Shaping a small binder to the strands of a beta-propeller

A surface built from beta strands poses two chemical problems at once. Its exposed backbone groups need hydrogen-bond partners to replace the water a binder displaces, while its mixture of greasy and polar side chains needs a matching cover. Here that surface belongs to a YVTN family beta-propeller repeat protein from Enterobacteriaceae, and the binder has 72 residues. All structures and binding effects described here are computed estimates, with no experimental test behind them.

Target sequence: MKKTQKIYVGGRDYVNEIDAKKQQVLRTIALKNTQPRLPSAQNLAVDADSGRVFVVAFDHDDRSGPRDGLYIFDLRDGRQLGYVRTGAGANAVRYNPKYNELYVTNFTSGTLSVVDATTYAVTREFRTPVYPNQMVLSADGDTLYVGIKEGFNRDWDPDVFVEGAKERILRIDLRKS

Starting binder: MELELSPDELVERFKARYPRASPGPAVDENNNPVLALAARINPDDPDEPPRYEFLGVYRDPEGRLQPFSFLS

Co-folded model of the target and the binder:
């Protein structure tokens, strides 16, 4: 059952929490004055119960991505709660409340990071085929599907570019064994 | 509101009105992807708080898609 019609809309400089039914902005989080300075925001996830928003960002101009990664903000007052360097090209994030984990695809590094959403520690890292992109979490929270855009970006990696390359889907079992 | 516009038609109408805007990522409070677009209506006033027009679709408690549109 949904409690409210809250929607979180990301932009380069702000995240807006809106009530879609009441048609109101409830609050705005500035993505400024972060430590380190947030490069380009790409994707977001929320934990509404604890009042947090998770933003991934990467630097389009520096492939080593020294400031790429996961930026965490308090939803209520907008203060930065943390930063996690996950890998180069952090471009998608998903939150799994079942395991209290964040999953971040690092497009440039060809990795996927698992981040503990309480400690902000990177607890696991998977090498993927390049380039990991979007993710879908299964409804039961036990399976993560990762889109792989192998060979698609001529400018980023011209030596492996393949015209007309198709996406592949990587399936990850999130259950601990 | 009318629900006879597809998501693609909503995006096209929004882009026609705000040609410099781009869709941003958006999620509901359960992290389901949602169609929500925001266009800054005061882009030339960097010293003022940002103001937006929002356009999108949300799912009501009965599971039906409902439109929203408003100015901040």
């Amino acid at each position: 059952m949904k409690k409210t019609q809250k929607i979180y809309v990301g932009g380069r400089d702000y995240v807006n929490e809106i009530d879609a039914k009441k048609q109101q902005v409830l609050r705005t989080i500035a993505l400024k004055n972060t430590q380190p300075r947030l490069p380009s925001a790409q994707n977001l996830a929320v934990d509404a119960d604890s009042g947090r928003v998770f933003v991934v960002a990467f630097d389009h101009d520096d492939r080593s991505g020294p400031r790429d990664g996961l930026y965490i903000f308090d939803l209520r007052d907008g203060r930065q709660l943390g930063y996690v360097r996950t890998g180069a090209g952090a471009n998608a994030v998903r939150y799994n409340p079942k395991y209290n984990e964040l999953y971040v695809t690092n497009f440039t590094s060809g990795t996927l990071s698992v981040v503990d959403a309480t400690t902000y520690a990177v607890t696991r890292e998977f090498r993927t085929p390049v380039y990991p992109n979007q993710m879908v979490l299964s409804a039961d929270g036990d399976t993560l599907y990762v889109g792989i855009k192998e060979g698609f970006n001529r400018d980023w990696d011209p030596d492996v570019f393949v015209e007309g390359a198709k996406e592949r889907i990587l399936r990850i079992d999130l259950r601990k064994s | 509101m009318e629900l006879e516009l597809s998501p693609d038609e909503l995006v096209e109408r929004f882009k026609a009105r705000y040609p410099r805007a781009s869709p941003g990522p958006a999620v509901d409070e359960n992290n389901n992807p949602v169609l929500a677009l925001a266009a800054r209506i005061n882009p030339d006033d960097p010293d003022e708080p940002p103001r937006y027009e929002f356009l999108g679709v949300y799912r009501d408690p009965e599971g039906r898609l409902q439109p929203f549109s408003f100015l901040s």

At the outset, binder Pro25, Val27 and Glu29 pair their backbones with target Gly10, Tyr8 and Lys6. Several aromatic side chains cover the neighbouring surface, around target Ile7 and Ile18. Each mutant carries one or two swaps in the binder and is compared with the best design so far.

The first mutant, N31T with F70L, scores far below the starting design and yields no reliable bound structure. Binder Asn31, in a loop, normally rests on target Ala45 and Val46 and hydrogen-bonds to the Val46 backbone, while binder Phe70 covers target Ile18, Gln23 and Gln24. Either shortened side chain could be responsible.

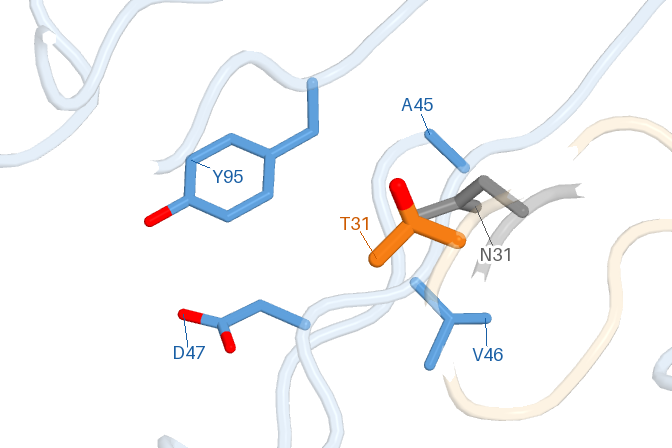
N31T near target Ala45, Val46, Asp47 and Tyr95, with the old side chain gray, the new one orange and target residues blue. These views use one predicted model apiece and draw its polar contacts as dashes; only those that persist from model to model count as bonds in the text.

With V27D and N30H, computed binding goes down. Binder Asp27 keeps the backbone pairing and adds a salt bridge to target Arg94, and binder His30 reaches target Lys2 and Lys3. However, binder Asn31 leaves target Ala45 and Val46 for Tyr95. The new contacts may not repay that displacement, or the cost of stripping water from a carboxylate.

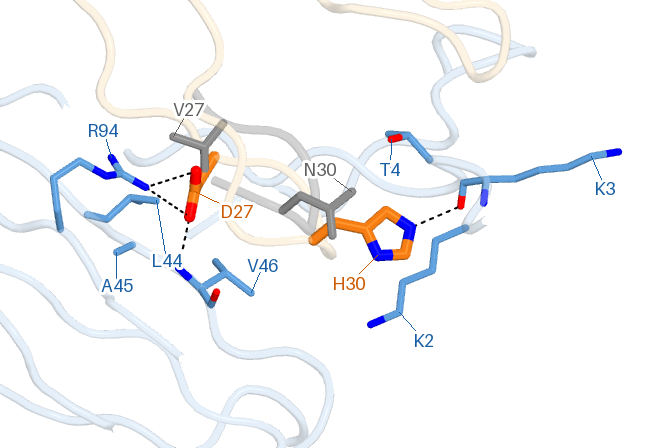
V27D and N30H with target Lys2, Lys3, Ala45, Val46 and Arg94.

D28Y is predicted to be strongly deleterious, leaving the binder's placement uncertain. Binder Asp28 only grazes target Lys6, Ile7, Tyr8 and Val46, but it sits in the pairing strand, where a bulky ring may not fit.

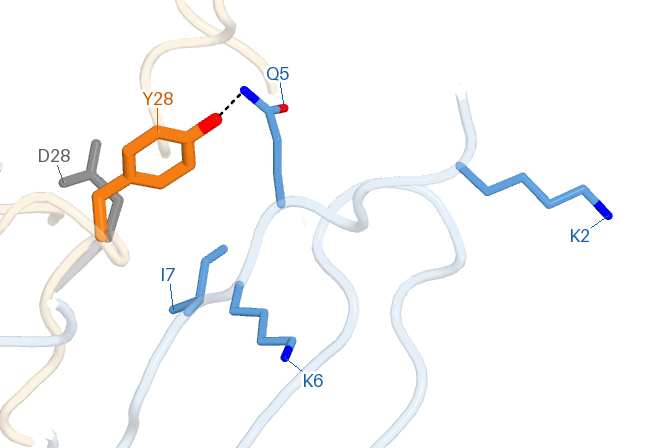
D28Y beside target Lys2, Gln5, Lys6 and Ile7.

Combining P61I and F68W makes the modelled interface deteriorate. Binder Ile61, in a loop, picks up the target's first three residues. Binder Trp68 keeps the phenylalanine's contacts with target Ile7 and Ile18 but exchanges Ala20 for Val9. The larger ring may disturb nearby packing, although its effect cannot be separated from losing the proline.

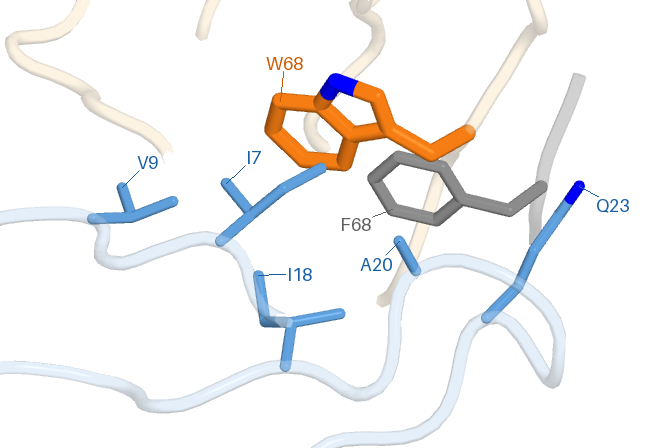
F68W among target Ile7, Val9, Ile18, Ala20 and Gln23.

E29S with F68I is predicted to be neutral. Binder Ser29 preserves the backbone bond to target Lys6. Binder Ile68 touches target Ala20 and Gln23, giving up Ile7 and Ile18, while binder Tyr58 picks up Ile7, perhaps in compensation.

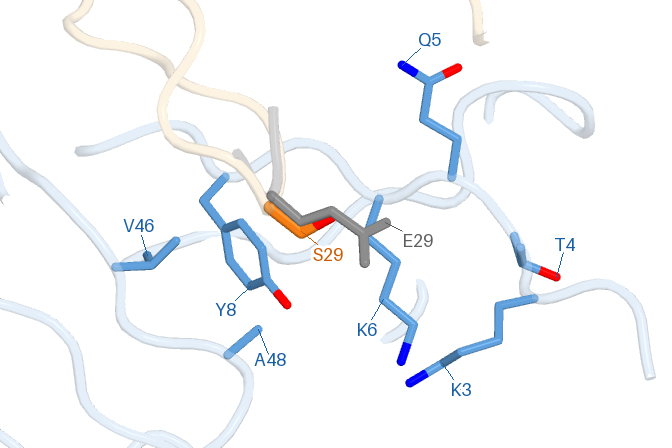
E29S near target Gln5, Lys6, Tyr8 and Val46.

E29Q alone also scores about level with the starting design. Binder Gln29 retains the pairing with target Lys6 and adds a hydrogen bond to its backbone. The glutamate's charge seems dispensable.

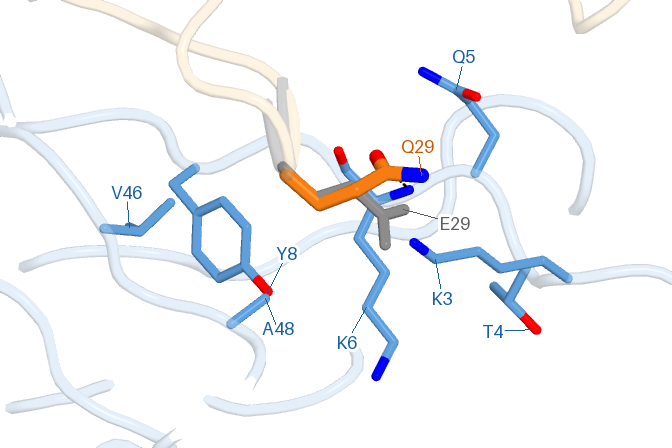
E29Q near target Gln5, Lys6, Tyr8 and Val46.

Swapping two loop prolines, P25N and P50K, leaves computed binding essentially unchanged. Binder Asn25 still pairs with target Gly10 and touches Asn43, though no longer Gln42. Binder Lys50 loses the proline's contact with target Tyr14, suggesting that this contact contributes little.

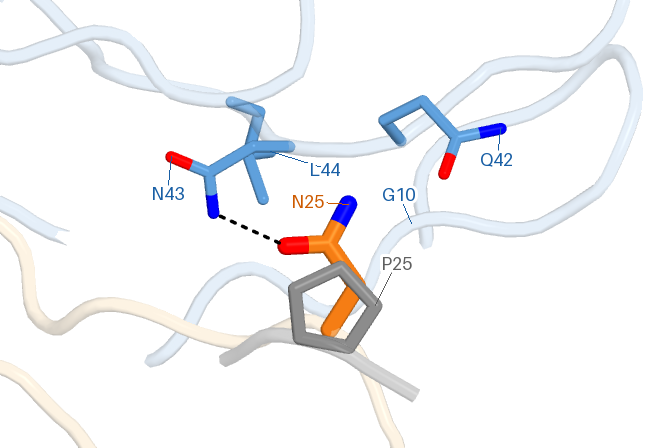
P25N with target Gly10, Gln42, Asn43 and Leu44.

G24V with E29D improves the modelled interface, and this mutant becomes the best design so far. Binder Val24, like the glycine, hardly touches the target. Binder Asp29 keeps its pairing, packs against target Gln5 and Lys6, and adds hydrogen bonds to their backbones. Binder Val27 also gains target Leu44, while binder Tyr52 and Phe54 lose target Asn16. A shorter carboxylate may fit the backbone better, or valine may stiffen the loop; neither swap is tested alone.

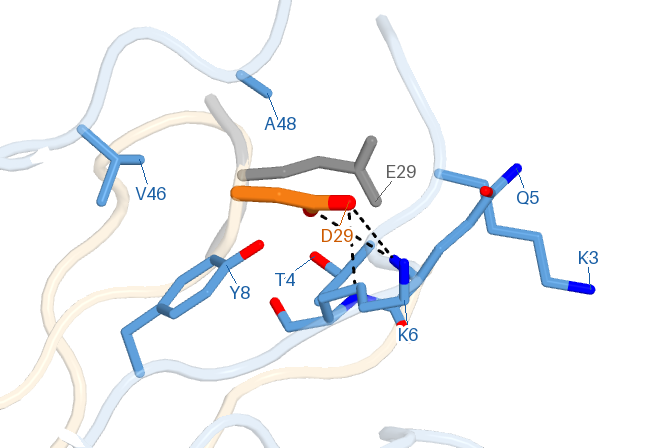
E29D with target Thr4, Gln5, Lys6 and Tyr8.

On this new background, F68M is less likely to bind, by the model. Binder Met68 keeps target Ile7 and Gln23 and trades Val9 for Ile18, while nearby binder Phe70 loses target Val9 and Asn16. A flexible chain may support this cluster less well than a rigid ring.

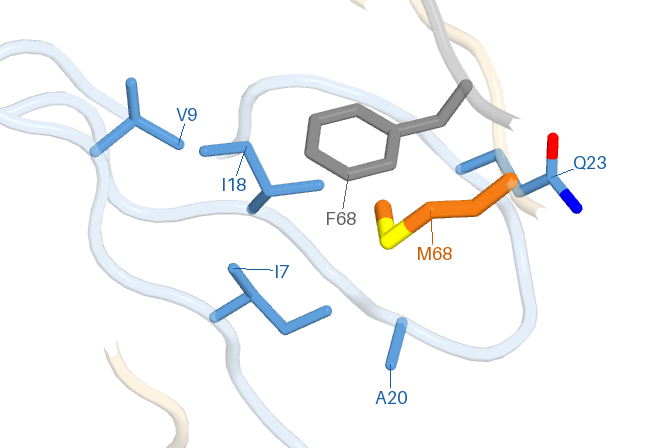
F68M among target Ile7, Val9, Ile18, Ala20 and Gln23.

P25T with P67Q makes no clear difference to computed binding. Binder Thr25 keeps the Gly10 pairing and hydrogen-bonds to target Asn43, but loses target Gln42. Binder Gln67 drops the proline's backbone bond to target Gln23, and binder Ser69 forms one instead. These exchanges appear to balance.

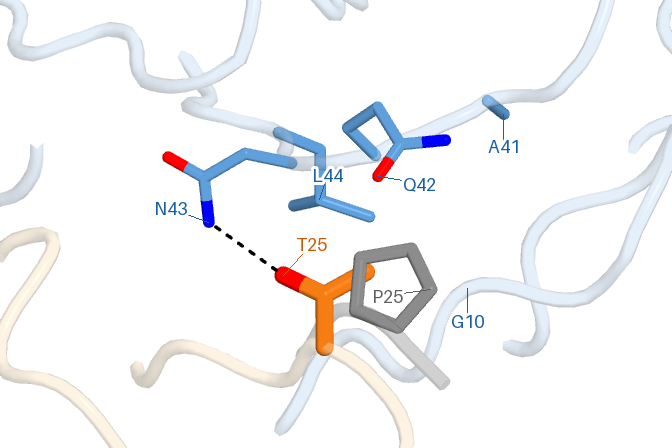
P25T with target Gly10, Gln42, Asn43 and Leu44.

F68D sends computed binding sharply down. The binder shifts, and its Asp68 hydrogen-bonds to target Asn133 instead of covering Ile7, Val9 and Gln23. A small charged group is probably a poor partner for that largely greasy patch.

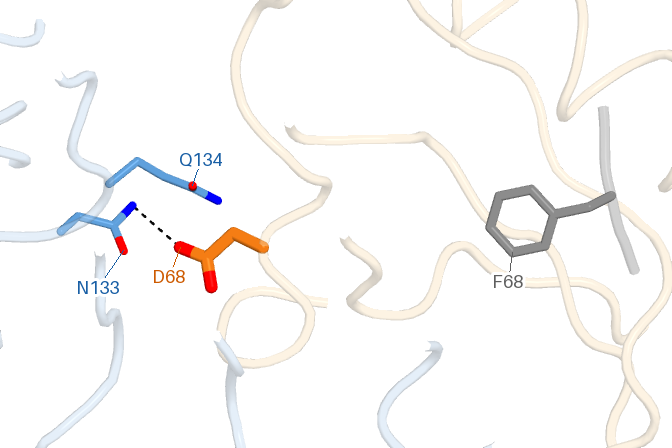
F68D near target Asn133 and Gln134, with the old binder laid onto the new pose.

N30Y with N31D scores much like the best design so far. Binder Tyr30 abandons the asparagine's contact with target Lys2. Binder Asp31 still touches target Ala45 and bonds to the Val46 backbone, adding a bond to the backbone of Tyr95. Aspartate's resemblance to asparagine may preserve this anchor.

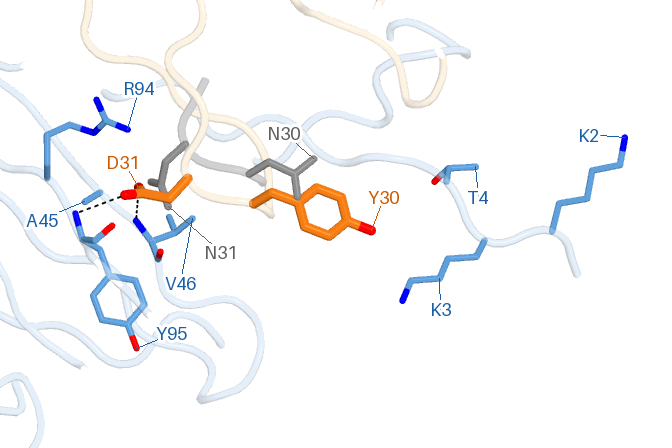
N31D and N30Y with target Lys2, Ala45, Val46, Arg94 and Tyr95.

The pair A26E and Y58H is predicted to be highly deleterious, and no dependable complex emerges. Binder Ala26 had rested on target Val9, and binder Tyr58 on target Thr4, Ile7 and Ala20. Both swaps bring more polar groups to greasy contacts, so either could be at fault.

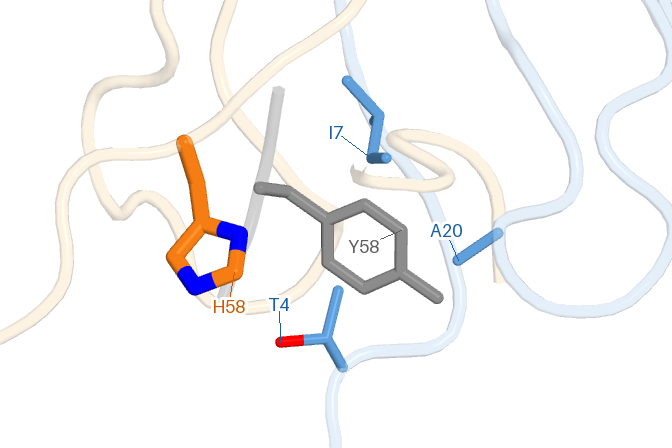
Y58H near target Thr4, Ile7 and Ala20, with the mutant laid onto the earlier design's pose.

F70Y scores above the best design so far and is carried forward. Binder Tyr70 gives up target Val9 but still packs against Asn16, Ile18 and Val25, and now hydrogen-bonds to Asn16. Binder Arg59 and Ser69 gain backbone bonds to target Gln5 and Gln23, although binder Asp28 loses target Thr4. Tyrosine plausibly suits this mixed patch because its ring covers the hydrocarbon while its hydroxyl meets an amide.

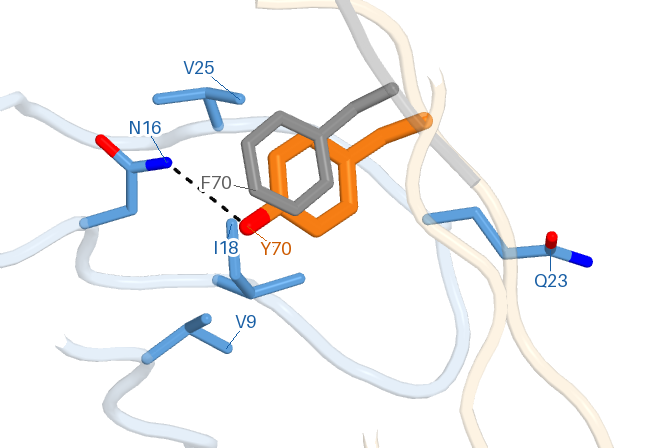
F70Y with target Val9, Asn16, Ile18, Gln23 and Val25.

With A26Y and D29N, the modelled interface deteriorates greatly. Binder Tyr26 merely brushes target Val9, where alanine packed steadily, whereas binder Asn29 keeps its pairing and packing with target Lys6. Since position 29 tolerated uncharged residues earlier, bulk at 26 is the likelier cause, though this is not isolated.

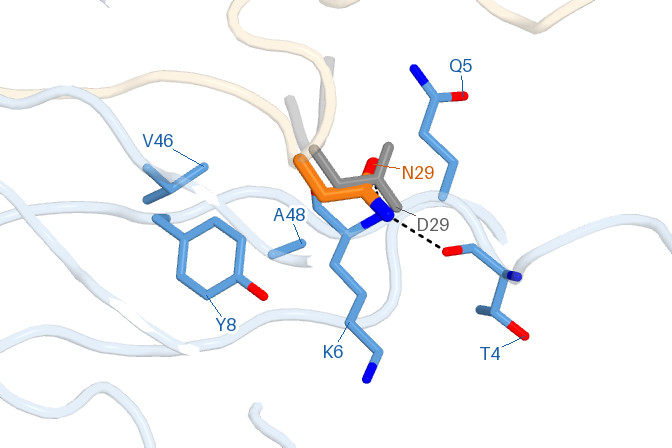
D29N with target Thr4, Gln5, Lys6 and Tyr8.

F68E scores far below the best design so far. The binder again shifts, and its Glu68 finds no lasting partner to replace target Ile7 and Gln23. Lengthening the acidic side chain apparently does nothing to fix the mismatch seen with aspartate.

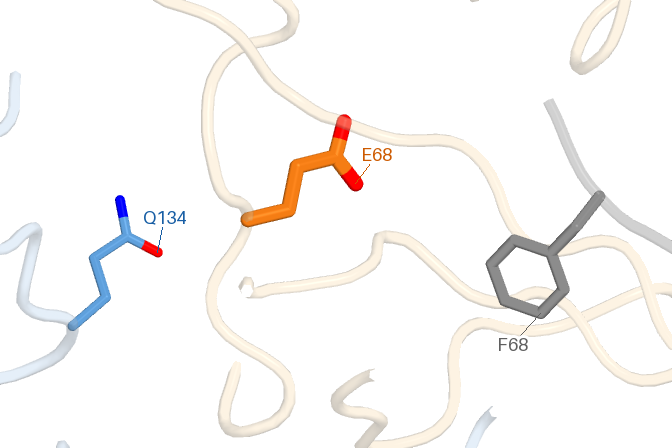
F68E near target Gln134, with the old binder laid onto the new pose.

The best design overall carries G24V, E29D and F70Y. It scores far above the start, and its interface is predicted with confidence.

Final binder: MELELSPDELVERFKARYPRASPVPAVDDNNNPVLALAARINPDDPDEPPRYEFLGVYRDPEGRLQPFSYLS

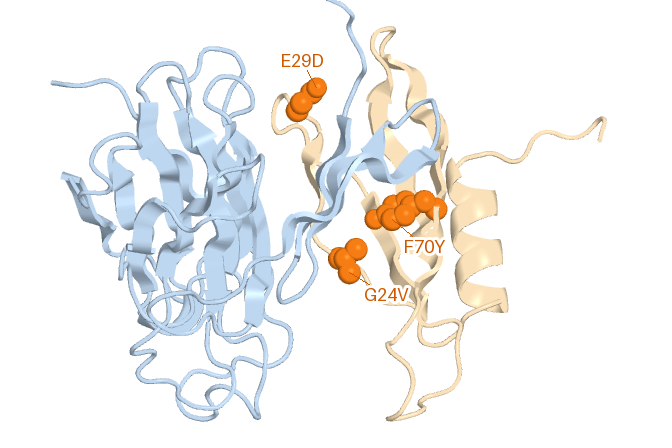
The final complex, with the target pale blue, the binder pale orange and side chains that differ from the start as orange spheres.

The predictions favor a binder that pairs its backbone with target Gly10, Tyr8 and Lys6 through positions 25, 27 and 29. Side chains at 25 and 29 can vary, with Asp29 alongside Val24 the best combination seen there. Between them, the favored residues are small Ala26 against target Val9, nonpolar Val27 against target Val46, and Asp28 rather than a large ring. Asparagine or aspartate at binder position 31 can anchor the loop to the Val46 backbone.

Across the neighbouring surface, the predictions favor binder Tyr58 and Phe68 over target Ile7, and binder Tyr70 covering target Ile18 and Val25 while hydrogen-bonding to Asn16. They most clearly disfavor acidic residues at 68, where methionine also falls short, and, with less certainty, bulk or charge at 26.